Q: What is the target, and where does the binder sit on it?

A: It is a gamma-glutamylcyclotransferase from cyanobacteria. The site is largely helical, with a strand and nearby loops contributing, and it mixes aromatic and charged side chains. All structures and outcomes here are computed predictions, not measurements.

Q: The target sequence is: MRVFVYGTLKPGERFHQSYCADRLTSAQPAIARGQLFHLSLCGYPAMIVGDRQVRGFLLSFTEPSILSNLDWLEDYDPNSSPELNDYNRQEIEVFDTDGNSLGQAWAYIMNPERVRANGGIDLIDGWWEGNKY

The starting binder, a nanobody, is: EVQLVESGGGLVQPGGSLRLSCVGSGRTDDIAVMGWYRQAPGQEPEFLARIRVKGRIIYADSVKGRFTISRDLAKSTVYLQMDYLKPEDTAVYYCNAQLADRDTQAWGQGTQVTVSS

Backbone model:
Amino acid sequence: MRVFVYGTLKPGERFHQSYCADRLTSAQPAIARGQLFHLSLCGYPAMIVGDRQVRGFLLSFTEPSILSNLDWLEDYDPNSSPELNDYNRQEIEVFDTDGNSLGQAWAYIMNPERVRANGGIDLIDGWWEGNKY
Amino acid sequence: EVQLVESGGGLVQPGGSLRLSCVGSGRTDDIAVMGWYRQAPGQEPEFLARIRVKGRIIYADSVKGRFTISRDLAKSTVYLQMDYLKPEDTAVYYCNAQLADRDTQAWGQGTQVTVSS
């Protein structure tokens, strides 16, 4: 089970230890296509679909059940209309820092309308740090 | 190993306001949801409001429009602003946290709110 993380789940960020660290088999720097924002009204980031670079980590886990815990954290309901979720989980292609494909991984993606509604600030370099905010 | 401490309770006149605070300590990175309940003597606990760490807020219908939950993630603190208080709001108010495993909860000691008429 592989998840691309760009925010609070990254190694060293608020929720990594509680949700990831004990189940983690590997973590490596990775890049995905998209756009990254800091949600000024919320205090955490969001990624939207796009063609720029979002920098983060590819996390690998032994158990598929990790997605249930992450879905709960992100308030994602796979049985609900995507418009009712803040984030929606989808598979995306991820790349290493040299640009080689690492294959598909799960990621949590926000609708652009919700990014605007939550005061999204564009992170042009595609990198979020919780301690800056 | 999460501890919660409420403060801000007290005696207030009908129509008045109070702001409760709940400070978390210990392994606060384990907290996924924080919320408020109240219990009057001889009654079951009543849910009032909760806030998920990722933003979604839920209120009980009985307090919508009068109570406002908010948070300070950096301080692991949640607040309950209570406006237009009524005698029926008299109760012990408890802070609650639901942890990342989804089954474990932490409770504060409670703070008394008395609305005298």

Numbering each chain sequentially, without an antibody scheme, how do they meet?

A: The binder's CDR1 and CDR3 loops lie against target Ser18, Tyr19 and Trp72. CDR2 also touches Trp72 and extends to target Phe15, Tyr44 and the acidic Glu74 and Asp75.

Q: Each mutation is made in the binder's parent sequence, the best design so far. What happens with Gly55→Phe and Arg102→Ile?

A: The calculation disfavors this candidate. In the parent, Gly55 in CDR2 grazes target Tyr44, while Arg102 in CDR3 hydrogen-bonds to target Ser68 and rests on Trp72. Phenylalanine may crowd the loop, and isoleucine cannot make that hydrogen bond, but the candidate has no reliable placement to show which matters.

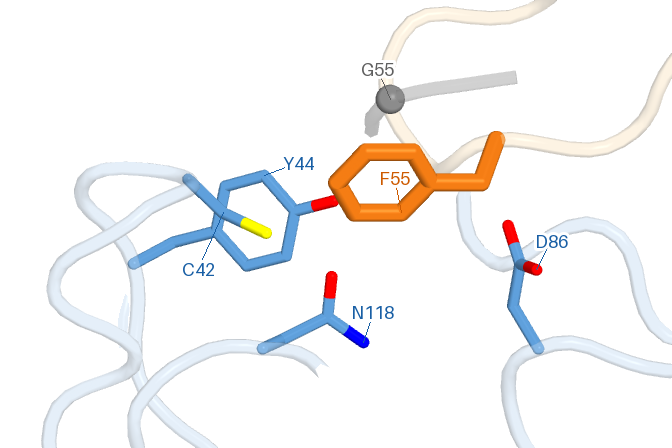
Gly55→Phe near target Tyr44 and Asp86, with the old side chain gray, the new one orange and target residues blue. The close-ups each come from a single predicted structure, whose polar contacts are dashed; the description keeps to bonds found in a majority of the models.

Q: What about Ala32→Phe with Val53→Ser?

A: The pair is predicted to be harmful. Ala32 in CDR1 sits against target Trp72, and Val53 in CDR2 against target Phe15. The new contacts are uncertain, though a ring might not fit where alanine does, and serine offers an aromatic neighbor less nonpolar surface than valine.

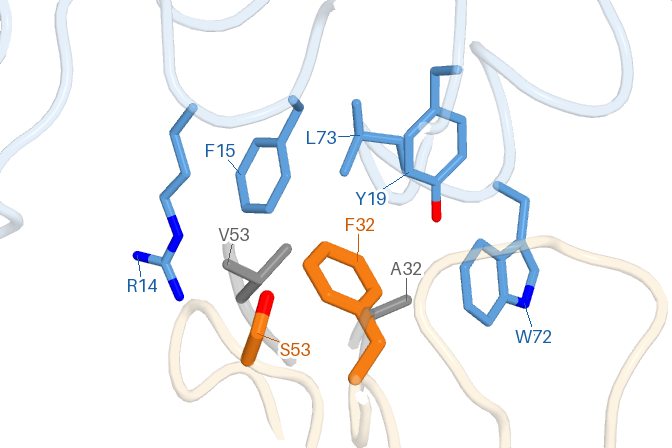
Ala32→Phe and Val53→Ser near target Phe15, Tyr19 and Trp72.

Q: And Arg102→Pro alone?

A: It is predicted to be harmless but no improvement, so the parent sequence stays. Proline gives up the hydrogen bond to target Ser68 and still leans on Trp72, suggesting that this bond is dispensable.

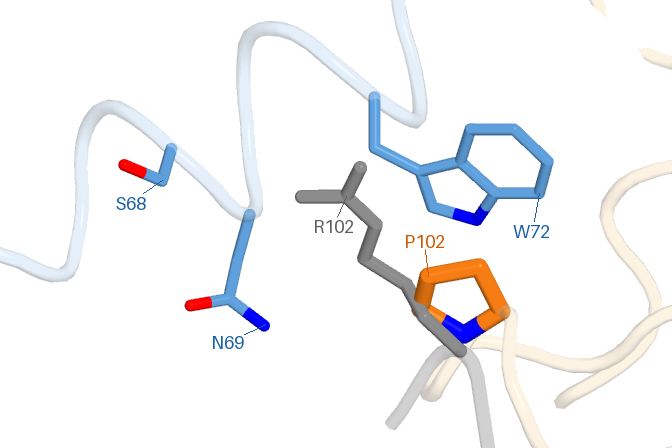
Arg102→Pro near target Ser68, Asn69 and Trp72.

Q: How does Ala100→Ile in CDR3 fare?

A: This candidate is expected to be a stronger binder and becomes the parent sequence. Alanine touches target Tyr19, whereas isoleucine covers Ser18 as well. The larger, branched side chain probably fills spare room against the helix. Elsewhere, binder Arg56 gains a hydrogen bond to target Asn85, and the binder's framework Leu73 meets target Arg14.

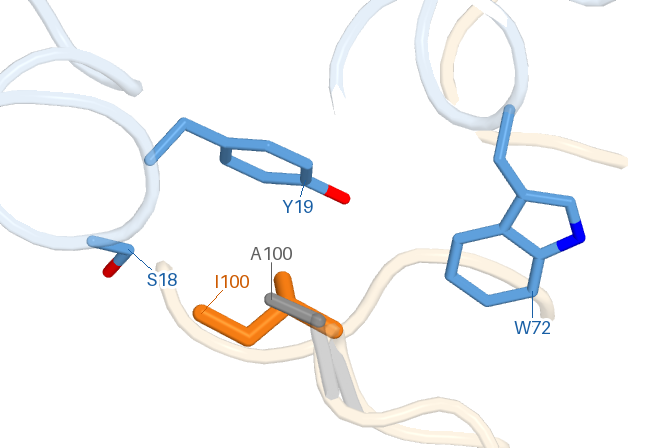
Ala100→Ile near target Ser18, Tyr19 and Trp72.

Q: What do Asp30→His and Gly55→His do?

A: Together they are disfavored by the calculation. In the parent, Asp30 in CDR1 hydrogen-bonds to target Ser18, and the backbone of Gly55 now bonds to target Tyr44. Histidine rings could disturb either arrangement, but the modelled complex is too uncertain to tell.

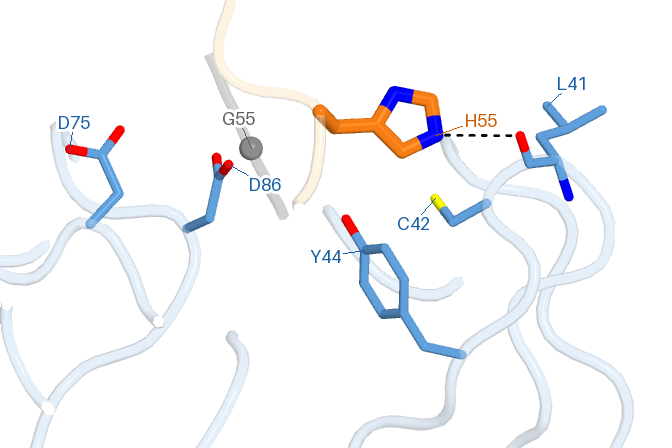
Gly55→His near target Tyr44, Asp75 and Asp86.

Q: What about Gln98→Thr with Leu99→Gly in CDR3?

A: The calculation favors this candidate, and both mutations are kept. Threonine preserves glutamine's contact with target Trp72. Leucine only skims that residue, while glycine hydrogen-bonds to it through the backbone, so trimming the side chains may let the loop settle closer. Binder Ile100 also reaches target Asn69.

CDR1 adjusts too: Asp29 trades a salt bridge with target Arg14 for a hydrogen bond to Ser18, and binder Asp30 leaves Ser18 to bond through its backbone to target Tyr19. Neither mutation can take the credit alone.

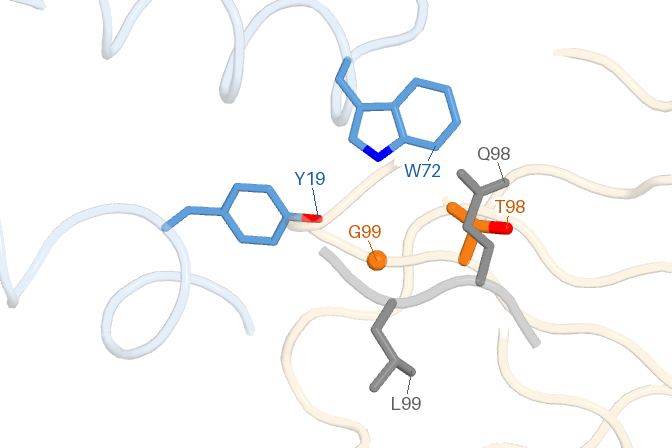
Gln98→Thr and Leu99→Gly near target Tyr19 and Trp72.

Q: And Gly55→Asn with Arg102→Ser?

A: A much weaker binder is expected. The parent's Gly55 bonds to target Tyr44, and its Arg102 bonds to target Ser68 and Asn69 while lying on Trp72. Serine probably lacks that reach, and asparagine may not fit glycine's space, though no dependable structure shows this.

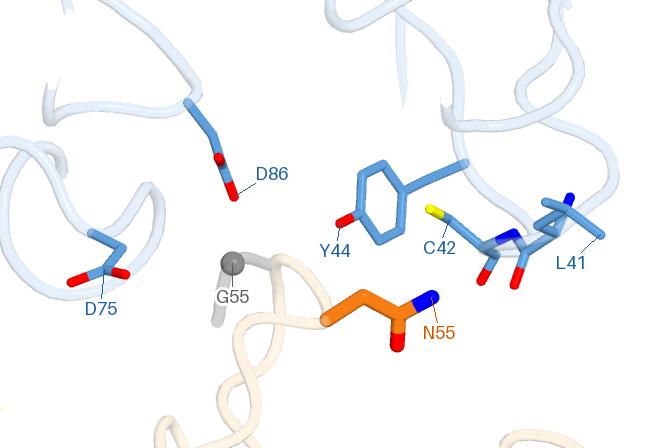
Gly55→Asn, overlaid on the parent's pose, near target Tyr44, Asp75 and Asp86.

Q: How about Ile31→Phe with Lys54→Ala?

A: These are predicted to be very harmful. Ile31 in CDR1 only brushes target Phe15, but Lys54 in CDR2 forms a salt bridge with target Glu74, hydrogen-bonds to Thr8 and lies along Tyr44. Alanine has neither the charge nor the length for this. That is a plausible cause, but the candidate cannot be placed reliably and phenylalanine may contribute.

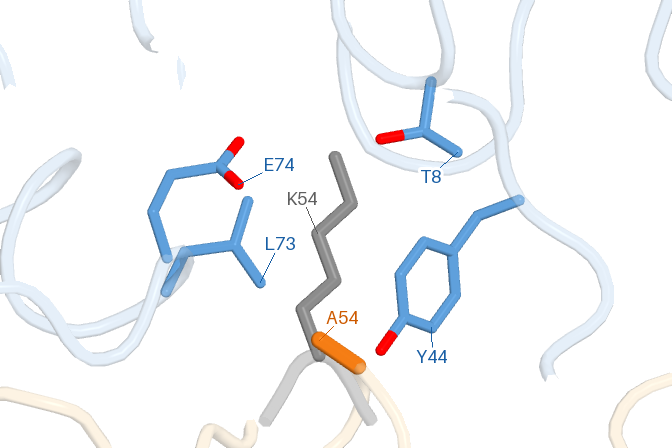
Lys54→Ala, overlaid on the parent's pose, near target Thr8, Tyr44 and Glu74.

Q: What comes of Ala32→Tyr and Gly99→Gln?

A: The calculation strongly disfavors them. The parent's Ala32 nestles against target Trp72 and Leu73, and its Gly99 bonds to that same tryptophan. The new geometry is unresolved, but enlarging both residues may block this close approach.

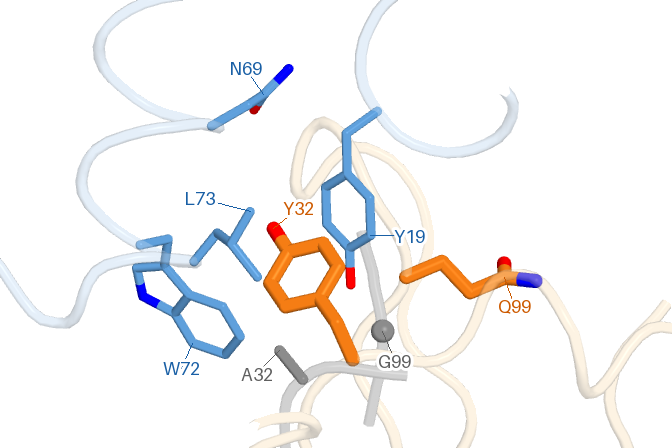
Ala32→Tyr and Gly99→Gln near target Tyr19, Trp72 and Leu73.

Q: And Asp30→Thr by itself?

A: It is expected to weaken binding greatly. Aspartate's backbone hydrogen bond to target Tyr19 disappears, and threonine hardly reaches target Ser18. Binder Thr98 comes off target Trp72, and binder Ile100 shifts from target Asn69 to Ser18. Since the lost bond comes from the backbone, the branched threonine may act by changing the loop's shape.

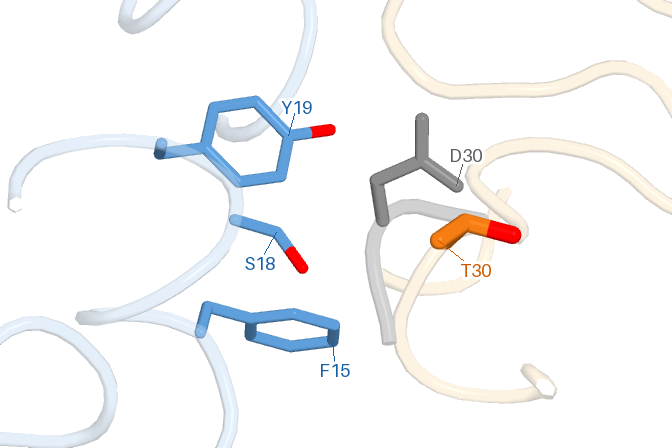
Asp30→Thr near target Phe15, Ser18 and Tyr19.

Q: What about Gly55→Lys with Arg102→Ile?

A: This candidate is strongly disfavored by the calculation. No trustworthy pose shows what replaces Gly55's bond to target Tyr44 or Arg102's bonds to target Ser68 and Asn69. Lysine might seem suited to the nearby acids, but the loop may need glycine's small size or backbone freedom. The accompanying mutation leaves that unproven.

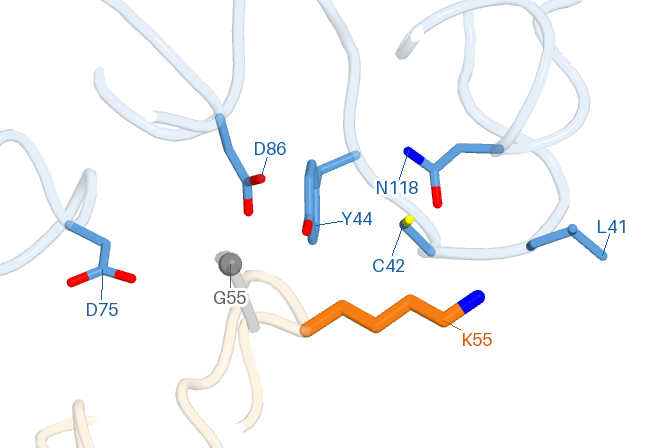
Gly55→Lys near target Tyr44, Asp75 and Asp86.

Q: How do Ala32→Asn and Gln105→Glu fare?

A: They are predicted to be helpful and join the parent sequence. Asparagine keeps alanine's contact with target Trp72 and adds a hydrogen bond to its backbone, which a compact amide is well suited to make. Binder Lys54 loses its bond to target Thr8 but settles against Phe15 and Leu73, and binder Asp30 switches from target Tyr19 back to Ser18. Position 105 in CDR3 has no lasting target contact before or after, so asparagine is the likelier contributor, although no candidate isolates it.

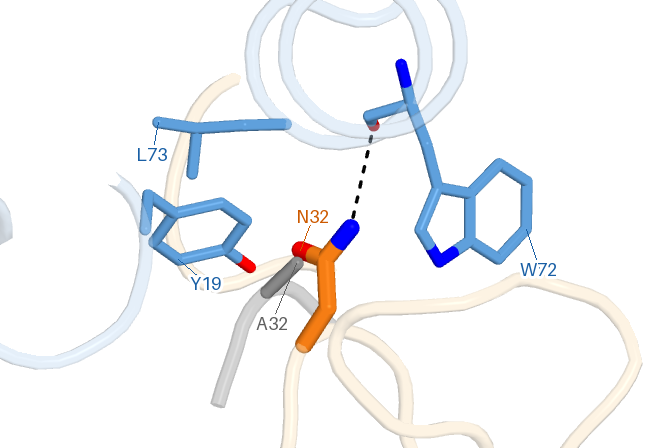
Ala32→Asn near target Tyr19, Trp72 and Leu73.

Q: What if Asn32→Ala and Ile100→Ala restore both alanines?

A: The expected result is a much weaker binder. Ala32 still touches target Trp72 but loses the hydrogen bond, and Ala100 keeps target Tyr19 while losing Ser18 and Asn69. This fits the earlier gains, without showing how the cost divides.

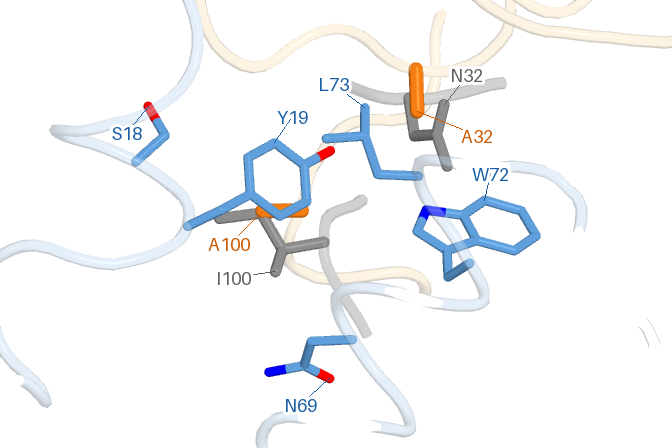
Asn32→Ala and Ile100→Ala near target Ser18, Tyr19, Asn69 and Trp72.

Q: And Arg56→Lys with Arg102→Lys?

A: The pair is favored by the calculation and carried forward. Arg56 in CDR2 forms a salt bridge with target Asp75 and bonds to the backbone of Leu84. Lysine instead bridges target Asp75 and Asp86, perhaps because its compact charged tip fits between them. Lys102 rests on target Trp72 as arginine does.

Binder Val53 gains a backbone hydrogen bond to target Arg14, while the bonds from binder Asp30 to target Ser18 and binder Gly55 to target Tyr44 lapse. Either mutation could contribute to the net gain.

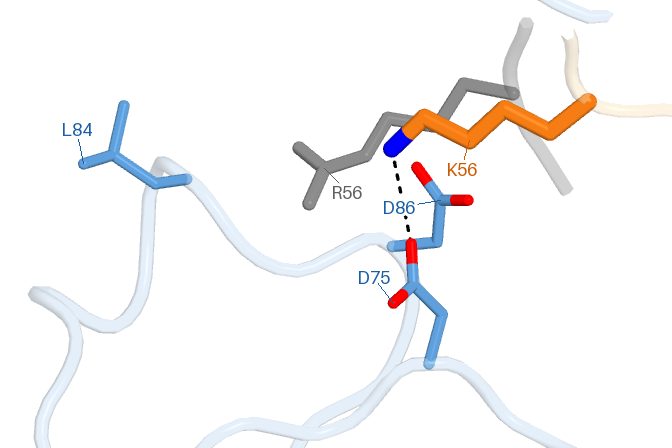
Arg56→Lys near target Asp75, Leu84 and Asp86.

Q: What happens with Asn32→Asp and Thr98→Tyr?

A: They are predicted to be very harmful, and the binder shifts on the target. Both positions leave target Trp72: aspartate moves to target Phe15 and hydrogen-bonds to Tyr19, while the new tyrosine finds no stable partner. Aspartate's side chain cannot donate a hydrogen bond as asparagine's can, and tyrosine is far bulkier than threonine, so either might drive the shift.

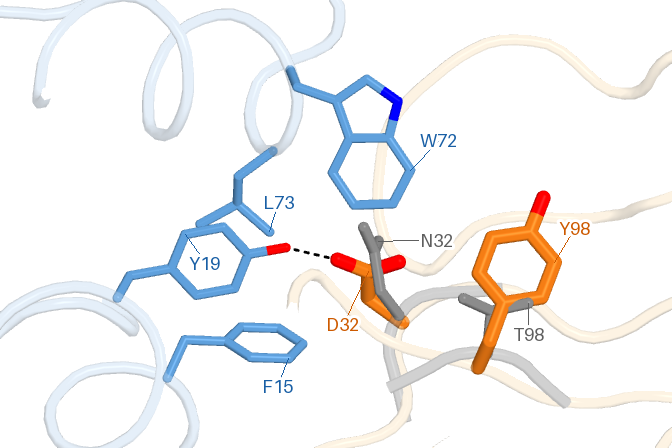
Asn32→Asp and Thr98→Tyr, with the parent overlaid on the new pose, near target Phe15, Tyr19 and Trp72.

Q: How about Ile100→Tyr?

A: The calculation strongly disfavors it. Tyrosine retains contact with target Tyr19 and Asn69 and adds a hydrogen bond to Arg23, but loses Ser18. In CDR2, Val53 loses its bond to target Arg14, and Lys54 comes off target Phe15. The long ring may unsettle the wider fit, costing more than a new hydrogen bond repays.

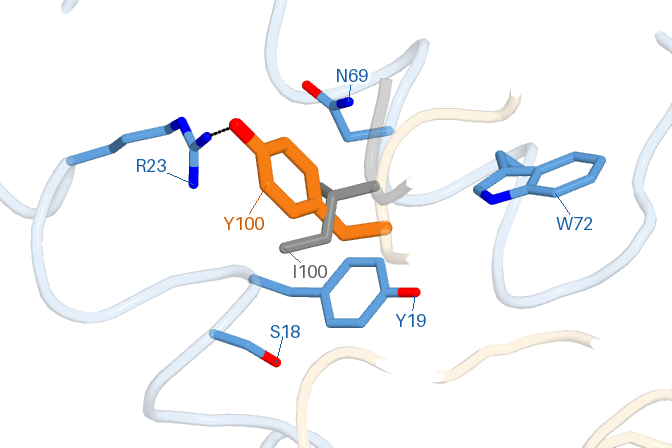
Ile100→Tyr near target Ser18, Tyr19, Arg23 and Asn69.

Q: And Asp101→Leu in CDR3?

A: This is expected to be a much weaker binder. Both side chains make only glancing contact with target Asn69 and Trp72, so the contacts do not explain the result.

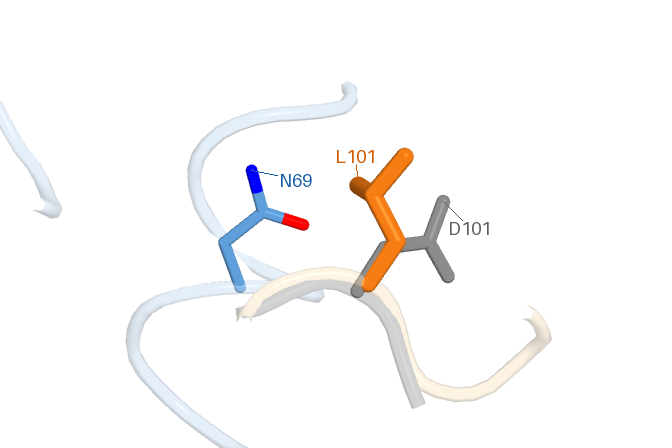
Asp101→Leu near target Asn69.

Q: Which design is best overall?

A: It is the one carrying Ala32→Asn, Arg56→Lys, Gln98→Thr, Leu99→Gly, Ala100→Ile, Arg102→Lys and Gln105→Glu. It is expected to be a much stronger binder than the starting design, and its interface is predicted with confidence.

Its sequence is: EVQLVESGGGLVQPGGSLRLSCVGSGRTDDINVMGWYRQAPGQEPEFLARIRVKGKIIYADSVKGRFTISRDLAKSTVYLQMDYLKPEDTAVYYCNATGIDKDTEAWGQGTQVTVSS

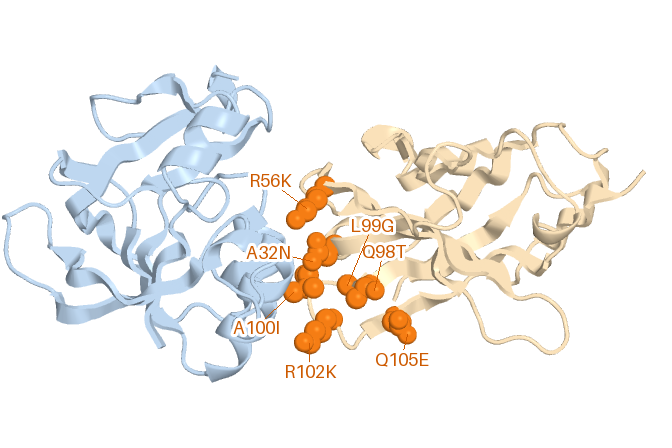
The final complex, with the target pale blue, the binder pale orange and side chains that differ from the start as orange spheres.

Q: What does this target want from a binder?

A: The predictions favor a close fit around target Trp72. Binder Asn32, Val33, Arg52, Thr98 and Lys102 surround it, with hydrogen bonds from Asn32, Arg52 and the backbone of Gly99. Compact residues appear to suit binder positions 32, 98 and 99, while 102 can be arginine, proline or lysine in the settings tried. At binder position 100, facing target Ser18, Tyr19 and Asn69, the medium-sized, nonpolar isoleucine is favored over both alanine and tyrosine.

They also favor positive charge in CDR2, with Arg52 at target Asp75, Lys54 at target Glu74, and Lys56 at target Asp75 and Asp86. Binder Val53 and the hydrocarbon stem of Lys54 supply nonpolar surface for target Phe15.

The predictions argue against threonine at binder position 30 and leucine at 101, even though the aspartates there make little direct contact in the final design. More tentatively, because the evidence comes from paired mutations, they argue against aromatic rings at 32 or 98, removing Lys54 and replacing Gly55.